# An antibody Fv against GroES, mutation by mutation

The surface this antibody covers on GroES, the bacterial co-chaperonin, is built from two loops and the strands beside them. One loop is rich in charged side chains, the other presents two serines and a tyrosine, and the strands supply a small hydrophobic patch.

Target sequence: MSVRPLHNKILVERDEAEGRTESGIYLPESSKDRPKTGTIKAVGDGSLNTETGERIPLTVKAGDRVIFSSYAGTEIKLDGEELLIMSEDDILAIID

Starting Fv: VH: EVQLVESGGGLVQPGGSLKLSCAASGFTFSDYDINWVRQAPGKGLEWVARIEDKITFYDTYYADSVKDRFTISRDDSKNTAYLQMNNLKTEDTAVYYCARDDDATDTAFAYWGQGTLVTVSS VL: QTVVTQEPSLTVSPGGTVTLTCGSSTGAGIGGYRANWVQQKPGQAPRGLIGSTFRRSSGTPARFSGSLLGGKAALTLSGVQPEDEAEYYCLLVSPSSAVFGGGTKLTVL

Here is the predicted structure of the unmutated complex.
Amino acid sequence: MSVRPLHNKILVERDEAEGRTESGIYLPESSKDRPKTGTIKAVGDGSLNTETGERIPLTVKAGDRVIFSSYAGTEIKLDGEELLIMSEDDILAIID
Amino acid sequence: EVQLVESGGGLVQPGGSLKLSCAASGFTFSDYDINWVRQAPGKGLEWVARIEDKITFYDTYYADSVKDRFTISRDDSKNTAYLQMNNLKTEDTAVYYCARDDDATDTAFAYWGQGTLVTVSS
Amino acid sequence: QTVVTQEPSLTVSPGGTVTLTCGSSTGAGIGGYRANWVQQKPGQAPRGLIGSTFRRSSGTPARFSGSLLGGKAALTLSGVQPEDEAEYYCLLVSPSSAVFGGGTKLTVL
């Protein structure tokens, strides 16, 4: 099953959390954090300019690694795969 | 052990200013968002402000009731967050808590300080 | 302006089951918000019980569970203990804002 974002929406796969910190601090079991970084899996066609009928394409593209806002997006689960659907506006940076 | 300790509360007149500190220990401070939450005497909790962590560029957000009067900041080298409160009003009287926040885990708002009292009175 | 609505008070017998709910005043349940549940006992600082709507913190007893019920966030206590008598706050969080509900006072009789 595939999901295609509409308009300025994007589909993001969150990176896996690290098991422990570099400092060796033992984290509580429930503190296995999910990072605020991920990989874009799909992007929408862009916002529609209703006066011209033209689409304004997104700045990000599939394959980009990104940093996104805290609490951004709606979590979805498809066939055991956890994904986020969010607005391009929730993207703070592309990681090179 | 995760610890958060607020300080800087006190008595101040309306229109005055006060700066609160939240000293943190027992975790990698730069990896976590920090929130300020207040509780007026006999009342419920009210969210005040959030400062995000290093990876999300220290972005800040404020409740409408304090916007343009309060400024949240942090110094990761000192493991400390701050709340600068200007143009204080009597309705700002409350115990002020700081809380550690991680939007992606079940530990969001799990850890709080014991609070510092701010009284705004003539 | 978003208002978060909780039951003002609930009563449960020891060993009983109670469910607290949390919704937005705009009528759509919690919408796209994530819900956190915070416990506060008299004279104490709050502590978080449930984050991200469903997830217990490591210090939260297994008798507490977070869920969605008819679009609202729900906190269910199964096998309630006398020490669960407290005020319970729902916090709805989005990227740019967070709003606490008025709190539910849970009485264990």

All structures here are predicted, and the effect of each mutation on binding is assessed by computation, not by experiment. Numbering is sequential along each chain and follows no antibody scheme. Antibody residues are always marked heavy or light, and all others belong to GroES. Each trial is compared with the parent sequence, the best design up to that point.

## 1. Light R34K

Light R34, in CDR-L1, rests against Y71 and hydrogen-bonds to the A72 backbone, with the like charge of R14 nearby. With lysine there, the design ranks about level, and the parent sequence stays. The lysine keeps the Y71 contact and bonds to the G73 backbone instead, so either long cation seems able to do the job.

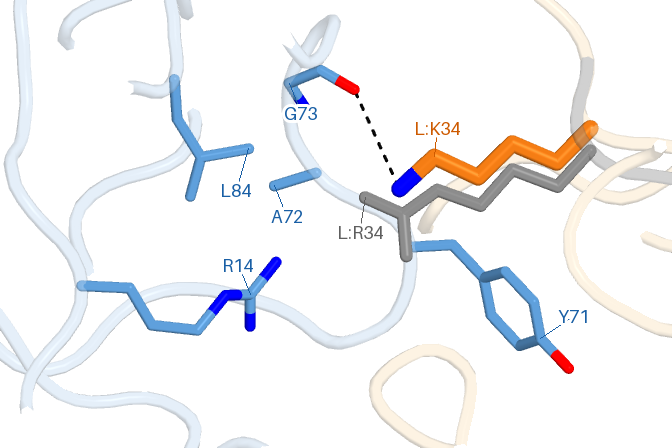
Light R34K near R14, Y71, A72 and G73, with the old side chain gray, the new one orange and target residues blue. Only one of the repeated predictions is pictured each time, with dashes for its possible hydrogen bonds; the discussion ignores those that don't recur across predictions.

## 2. Heavy D103Y

Heavy D103, in CDR-H3, lies against S70 and Y71 and bonds to the Y71 backbone. The tyrosine variant ranks higher and becomes the parent sequence. The pose shifts, placing the ring against S30, S31 and target R34, while heavy A108 meets Y71. Engaging the charged loop may be what helps, though several contacts change at once.

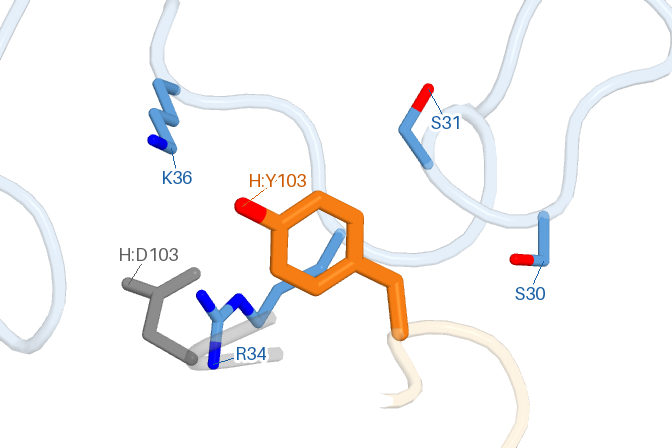
Heavy D103Y with target S30, S31, R34 and K36, the old binder superposed on the new pose.

## 3. Heavy Y103K

That tyrosine, lying along S30, S31 and target R34, now becomes lysine. The result ranks higher and is carried forward. Heavy K103 leans on target D33 and forms a main-chain hydrogen bond with target R34, while heavy D106 gains a salt bridge to R14. The lysine makes no salt bridge itself, so the gain may owe more to how CDR-H3 sits than to its charge.

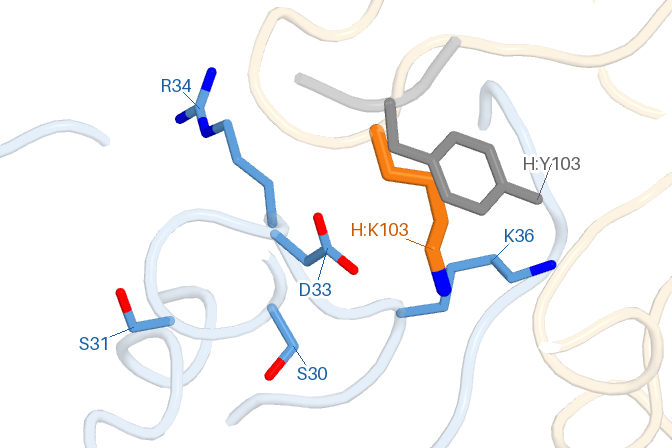
Heavy Y103K beside target S30, S31, D33 and R34.

## 4. Heavy D106Q

Heavy D106, further along CDR-H3, pairs with target R14 and R34, although the acidic E75 is close. The glutamine variant ranks far lower and is dropped. It still touches target R34, but both salt bridges go, as does the main-chain bond from heavy K103. Attraction to the arginines apparently outweighs any repulsion from E75.

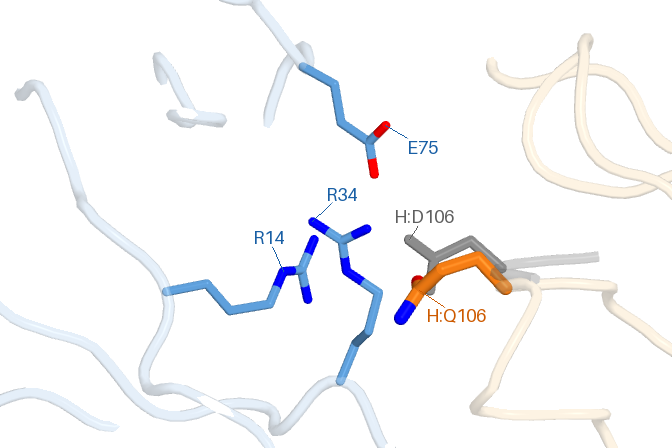
Heavy D106Q among target R14, R34 and E75.

## 5. Light P95L

In CDR-L3, light P95 fits against S69, Y71 and A72. Leucine ranks far lower, so proline stays. The variant has no reliable pose from which to read contacts. Plausibly the compact ring both shapes the CDR and fits a space too tight for leucine.

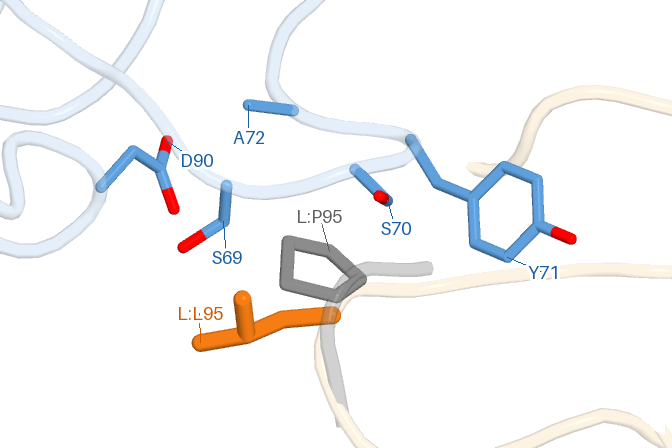
Light P95L beside target S69, S70, Y71 and A72.

## 6. Heavy E52F

Heavy E52, in CDR-H2, hydrogen-bonds to S70. Replacing it with phenylalanine gives a design that ranks higher and takes over as the parent sequence. The ring covers both S69 and S70. Packing here is probably worth more than one hydrogen bond from a carboxylate, which is costly to strip of water.

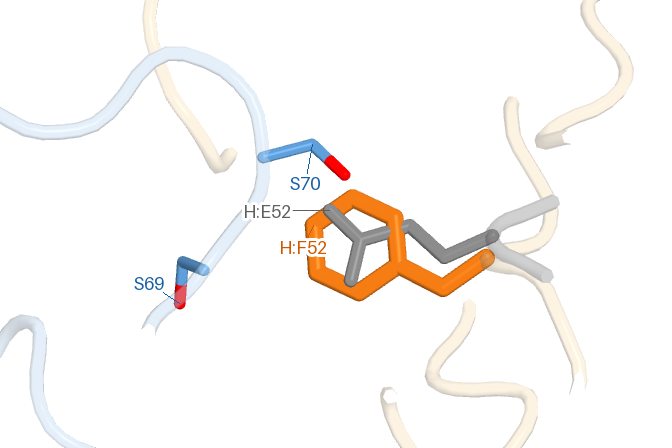
Heavy E52F with target S69 and S70.

## 7. Heavy T56Y

Also in CDR-H2, heavy T56 sits against K36 and L92 and hydrogen-bonds to the lysine. With tyrosine the design ranks far lower and is set aside. It cannot be placed on GroES with confidence; a site that suits a small hydroxyl side chain may simply lack room for a ring.

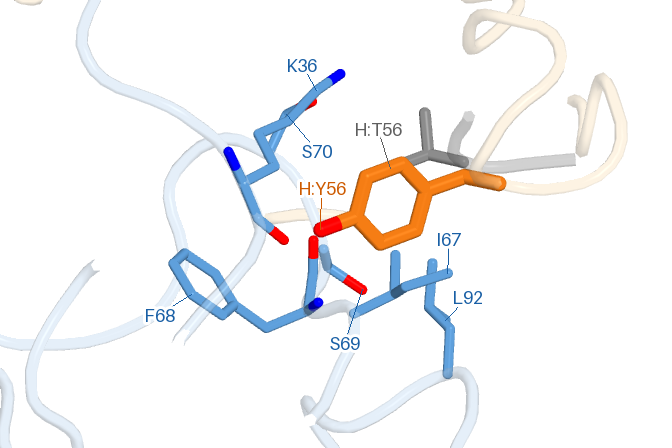
Heavy T56Y laid onto the earlier pose, near target K36, I67, S69 and L92.

## 8. Light S94A

Light S94, in CDR-L3, only grazes Y71. Alanine leaves the ranking essentially unchanged and is not adopted. Its contact with Y71 is just as marginal, which suggests that the serine hydroxyl contributes little.

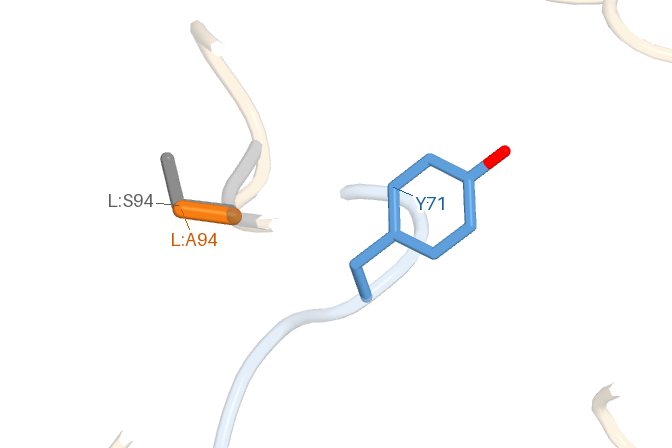
Light S94A near target Y71.

## 9. Heavy D53Y

Heavy D53 forms a salt bridge from CDR-H2 to K36. The tyrosine variant ranks far lower, and the aspartate is retained. No dependable complex emerges. Loss of the charge pair is a likely cause, perhaps compounded by the added bulk.

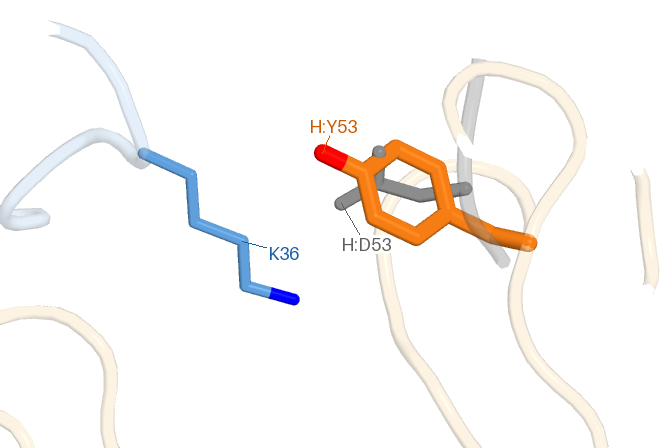
Heavy D53Y beside target K36.

## 10. Heavy D101G

Heavy D101, in CDR-H3, both touches Y71 and hydrogen-bonds to it. Cut back to glycine, the design ranks far lower and is discarded. Glycine hardly reaches Y71, and the pose moves: heavy D33 and heavy F52 meet the tyrosine, while heavy D33 gives up its bonds to K36 and S70. Heavy D101 thus seems to keep the wider interface in register.

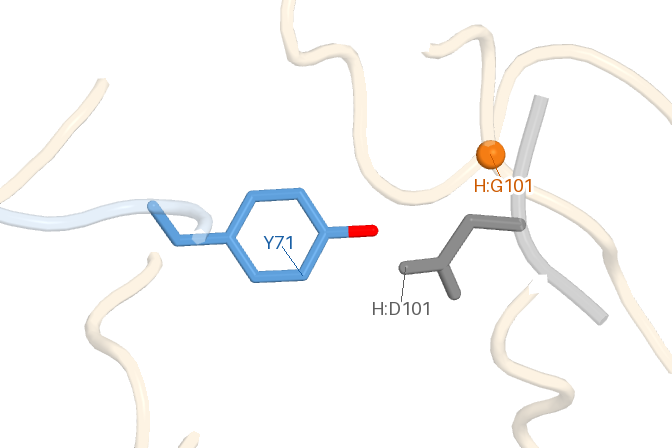
Heavy D101G with target Y71.

## 11. Heavy K103D, heavy A104E and light S94E

Heavy K103 contacts target D33 and the backbone of target R34. Heavy A104 only skims that loop, and light S94 is at the fringe of Y71. Together the three mutations rank higher, and all enter the parent sequence.

Heavy D103 now lies along target K32, D33 and R34, bonding to the backbone of the last two, quite unlike the same residue in the starting design. Heavy E104 touches target D33, and light E94 remains peripheral. K32 also gains a salt bridge from heavy D53 and a backbone hydrogen bond from heavy D31. This fuller grip on the loop may offset having two acids near target D33, but no single mutation can take the credit.

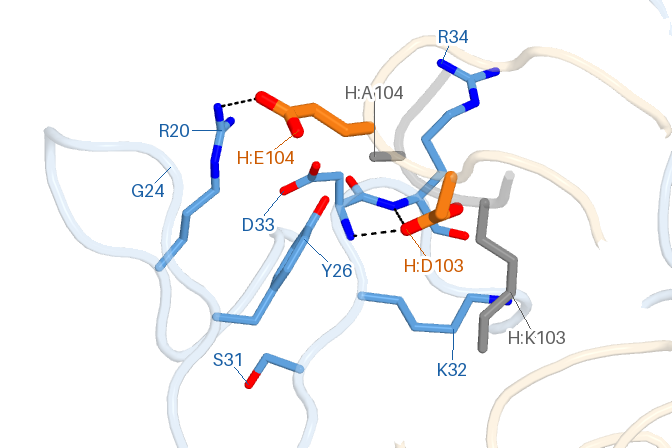
Heavy K103D and heavy A104E with target S31, K32, D33 and R34.

## 12. Heavy F109Y

Heavy F109, at the base of CDR-H3, makes only glancing contact with Y71. Tyrosine ranks on a par with it, so the parent sequence stands. The contact stays slight, and the extra hydroxyl appears to find no partner on GroES.

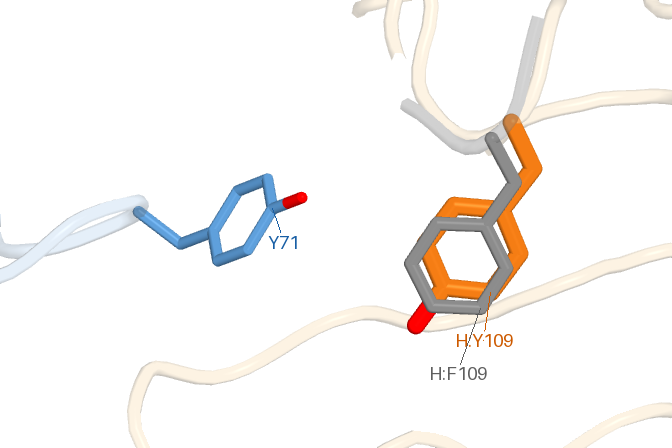
Heavy F109Y near target Y71.

## 13. Heavy E104F

Heavy E104 rests on target D33, acid against acid. Phenylalanine ranks far lower and is not kept. The ring still touches that aspartate, but heavy D53 loses its bridge to K32, and heavy D103 loses both its K32 contact and its bond to the target D33 backbone. The glutamate's own contacts do not explain the preference; it may help position its neighbors.

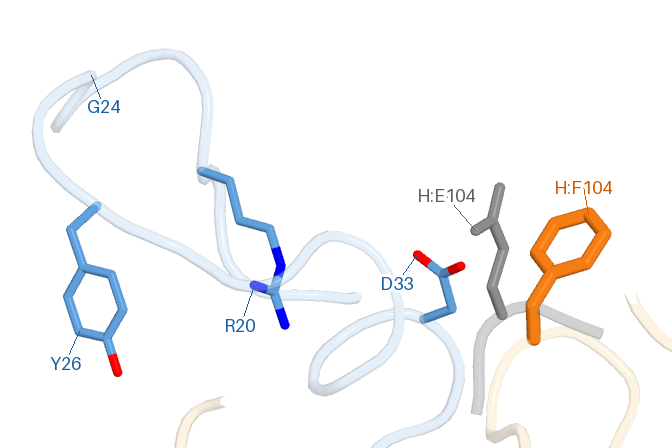
Heavy E104F with target R20, G24, Y26 and D33.

## 14. Light V93E

Light V93, in CDR-L3, offers Y71 a small hydrophobic surface. The design with glutamate ranks far lower, leaving valine in place. Its pose is too uncertain to interpret, but burying a charge against the aromatic ring is a plausible penalty.

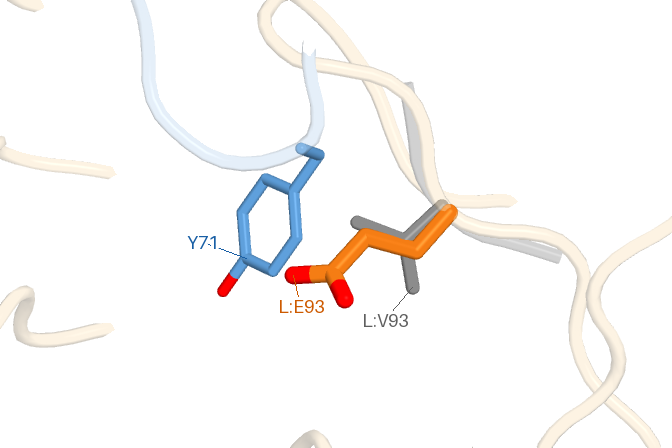
Light V93E laid onto the earlier pose, beside target Y71.

## 15. Heavy F52E, heavy T56N and light V93A

Heavy F52 covers S69 and S70, heavy T56 engages K36 and L92, and light V93 supports Y71. The triple mutant ranks far lower, and none of it is carried forward. No trustworthy pose results. Reversing the gain of trial 6 probably contributes, but the three effects cannot be separated.

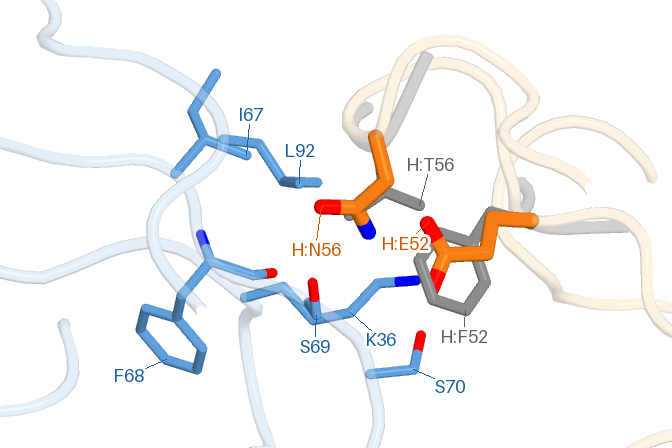
Heavy T56N and heavy F52E laid onto the earlier pose, near target K36, S69, S70 and L92.

## 16. Heavy D53Q

By now heavy D53 bridges both K32 and K36. Glutamine ranks lower, so the aspartate remains. The amide scarcely reaches K36 and S70, and K36 also loses its bonds to heavy D33 and heavy T56. With two very different neutral replacements both ranking lower, the negative charge looks like the important feature.

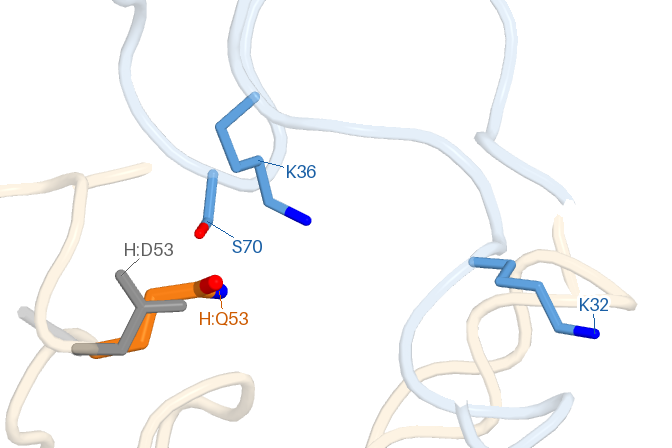
Heavy D53Q with target K32, K36 and S70.

## 17. Heavy I55L, heavy T56E and light E94S

Heavy I55 lies loosely by K36, T37 and I67, heavy T56 holds K36 and touches L92, and light E94 just brushes Y71. This combination ranks lower than the parent sequence, which is kept.

In a shifted pose, heavy L55 meets P35, heavy E56 bonds to S69 and S70 instead of K36, and light S94 stays marginal. K36 trades its salt bridge with heavy D33 for one with heavy D103. The rearrangement around that lysine may be the cost, though it cannot be assigned to one mutation.

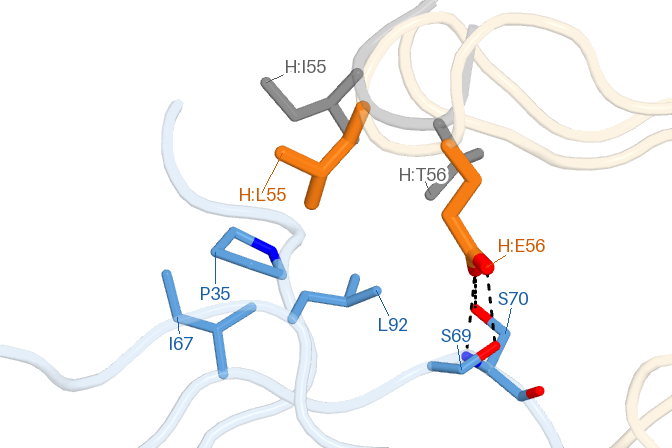
Heavy T56E and heavy I55L with target P35, S69, S70 and L92, the old binder superposed on the new pose.

## 18. Heavy A108P

Heavy A108, in CDR-H3, is now only just in reach of Y71. The proline variant ranks about the same and does not replace the parent sequence. Proline does settle against the tyrosine, but extra contact with an already well-surrounded ring seems to add little.

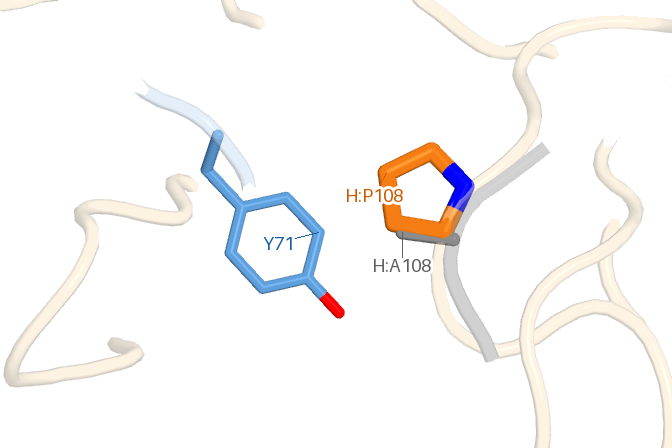
Heavy A108P beside target Y71.

## The best design and what GroES asks of a binder

The best design is the one from trial 11: VH: EVQLVESGGGLVQPGGSLKLSCAASGFTFSDYDINWVRQAPGKGLEWVARIFDKITFYDTYYADSVKDRFTISRDDSKNTAYLQMNNLKTEDTAVYYCARDDDETDTAFAYWGQGTLVTVSS VL: QTVVTQEPSLTVSPGGTVTLTCGSSTGAGIGGYRANWVQQKPGQAPRGLIGSTFRRSSGTPARFSGSLLGGKAALTLSGVQPEDEAEYYCLLVEPSSAVFGGGTKLTVL

It differs from the start by heavy E52F, heavy A104E and light S94E, heavy position 103 having returned to aspartate. It ranks far higher than the starting Fv, and its interface is predicted with moderate confidence.

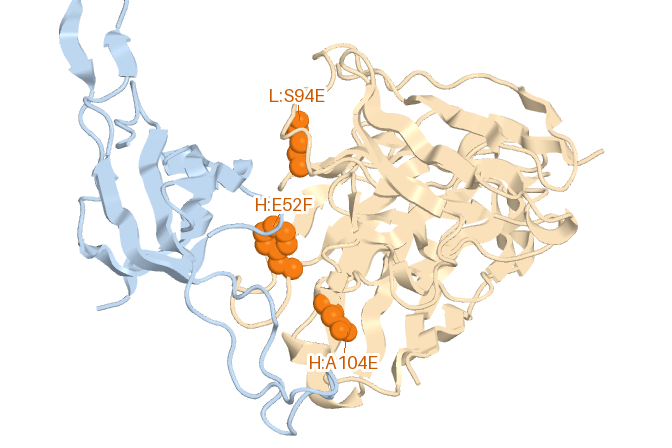
The whole final complex, with GroES pale blue, the Fv pale orange and side chains that differ from the start as orange spheres.

The predictions favor a close fit around Y71, with a hydrogen bond from heavy D101, compact nonpolar side chains at light V93 and light P95, and further packing from heavy R50 and light R34, where lysine also serves. Next to this, they prefer an aromatic ring to an acid at heavy 52, over S69 and S70. The small, polar heavy T56 fits against K36 and L92, while heavy F57, which is never varied, covers I67, L92 and A93.

Along the charged loop the predictions favor acids: heavy D53 for K32 and K36, heavy D33 (also unvaried) for K36, and heavy D106 for target R34. Heavy 103 accepts quite different side chains depending on context, and in the best design an aspartate there grips the loop's backbone alongside heavy E104. Light 94, heavy 108 and heavy 109 are peripheral and tolerate the single mutations tried.

For predicted binding, the changes to avoid are neutralizing heavy D53 or heavy D106, removing the heavy D101 side chain, putting a charge at light 93, and placing bulky residues at heavy 56, heavy 104 or light 95.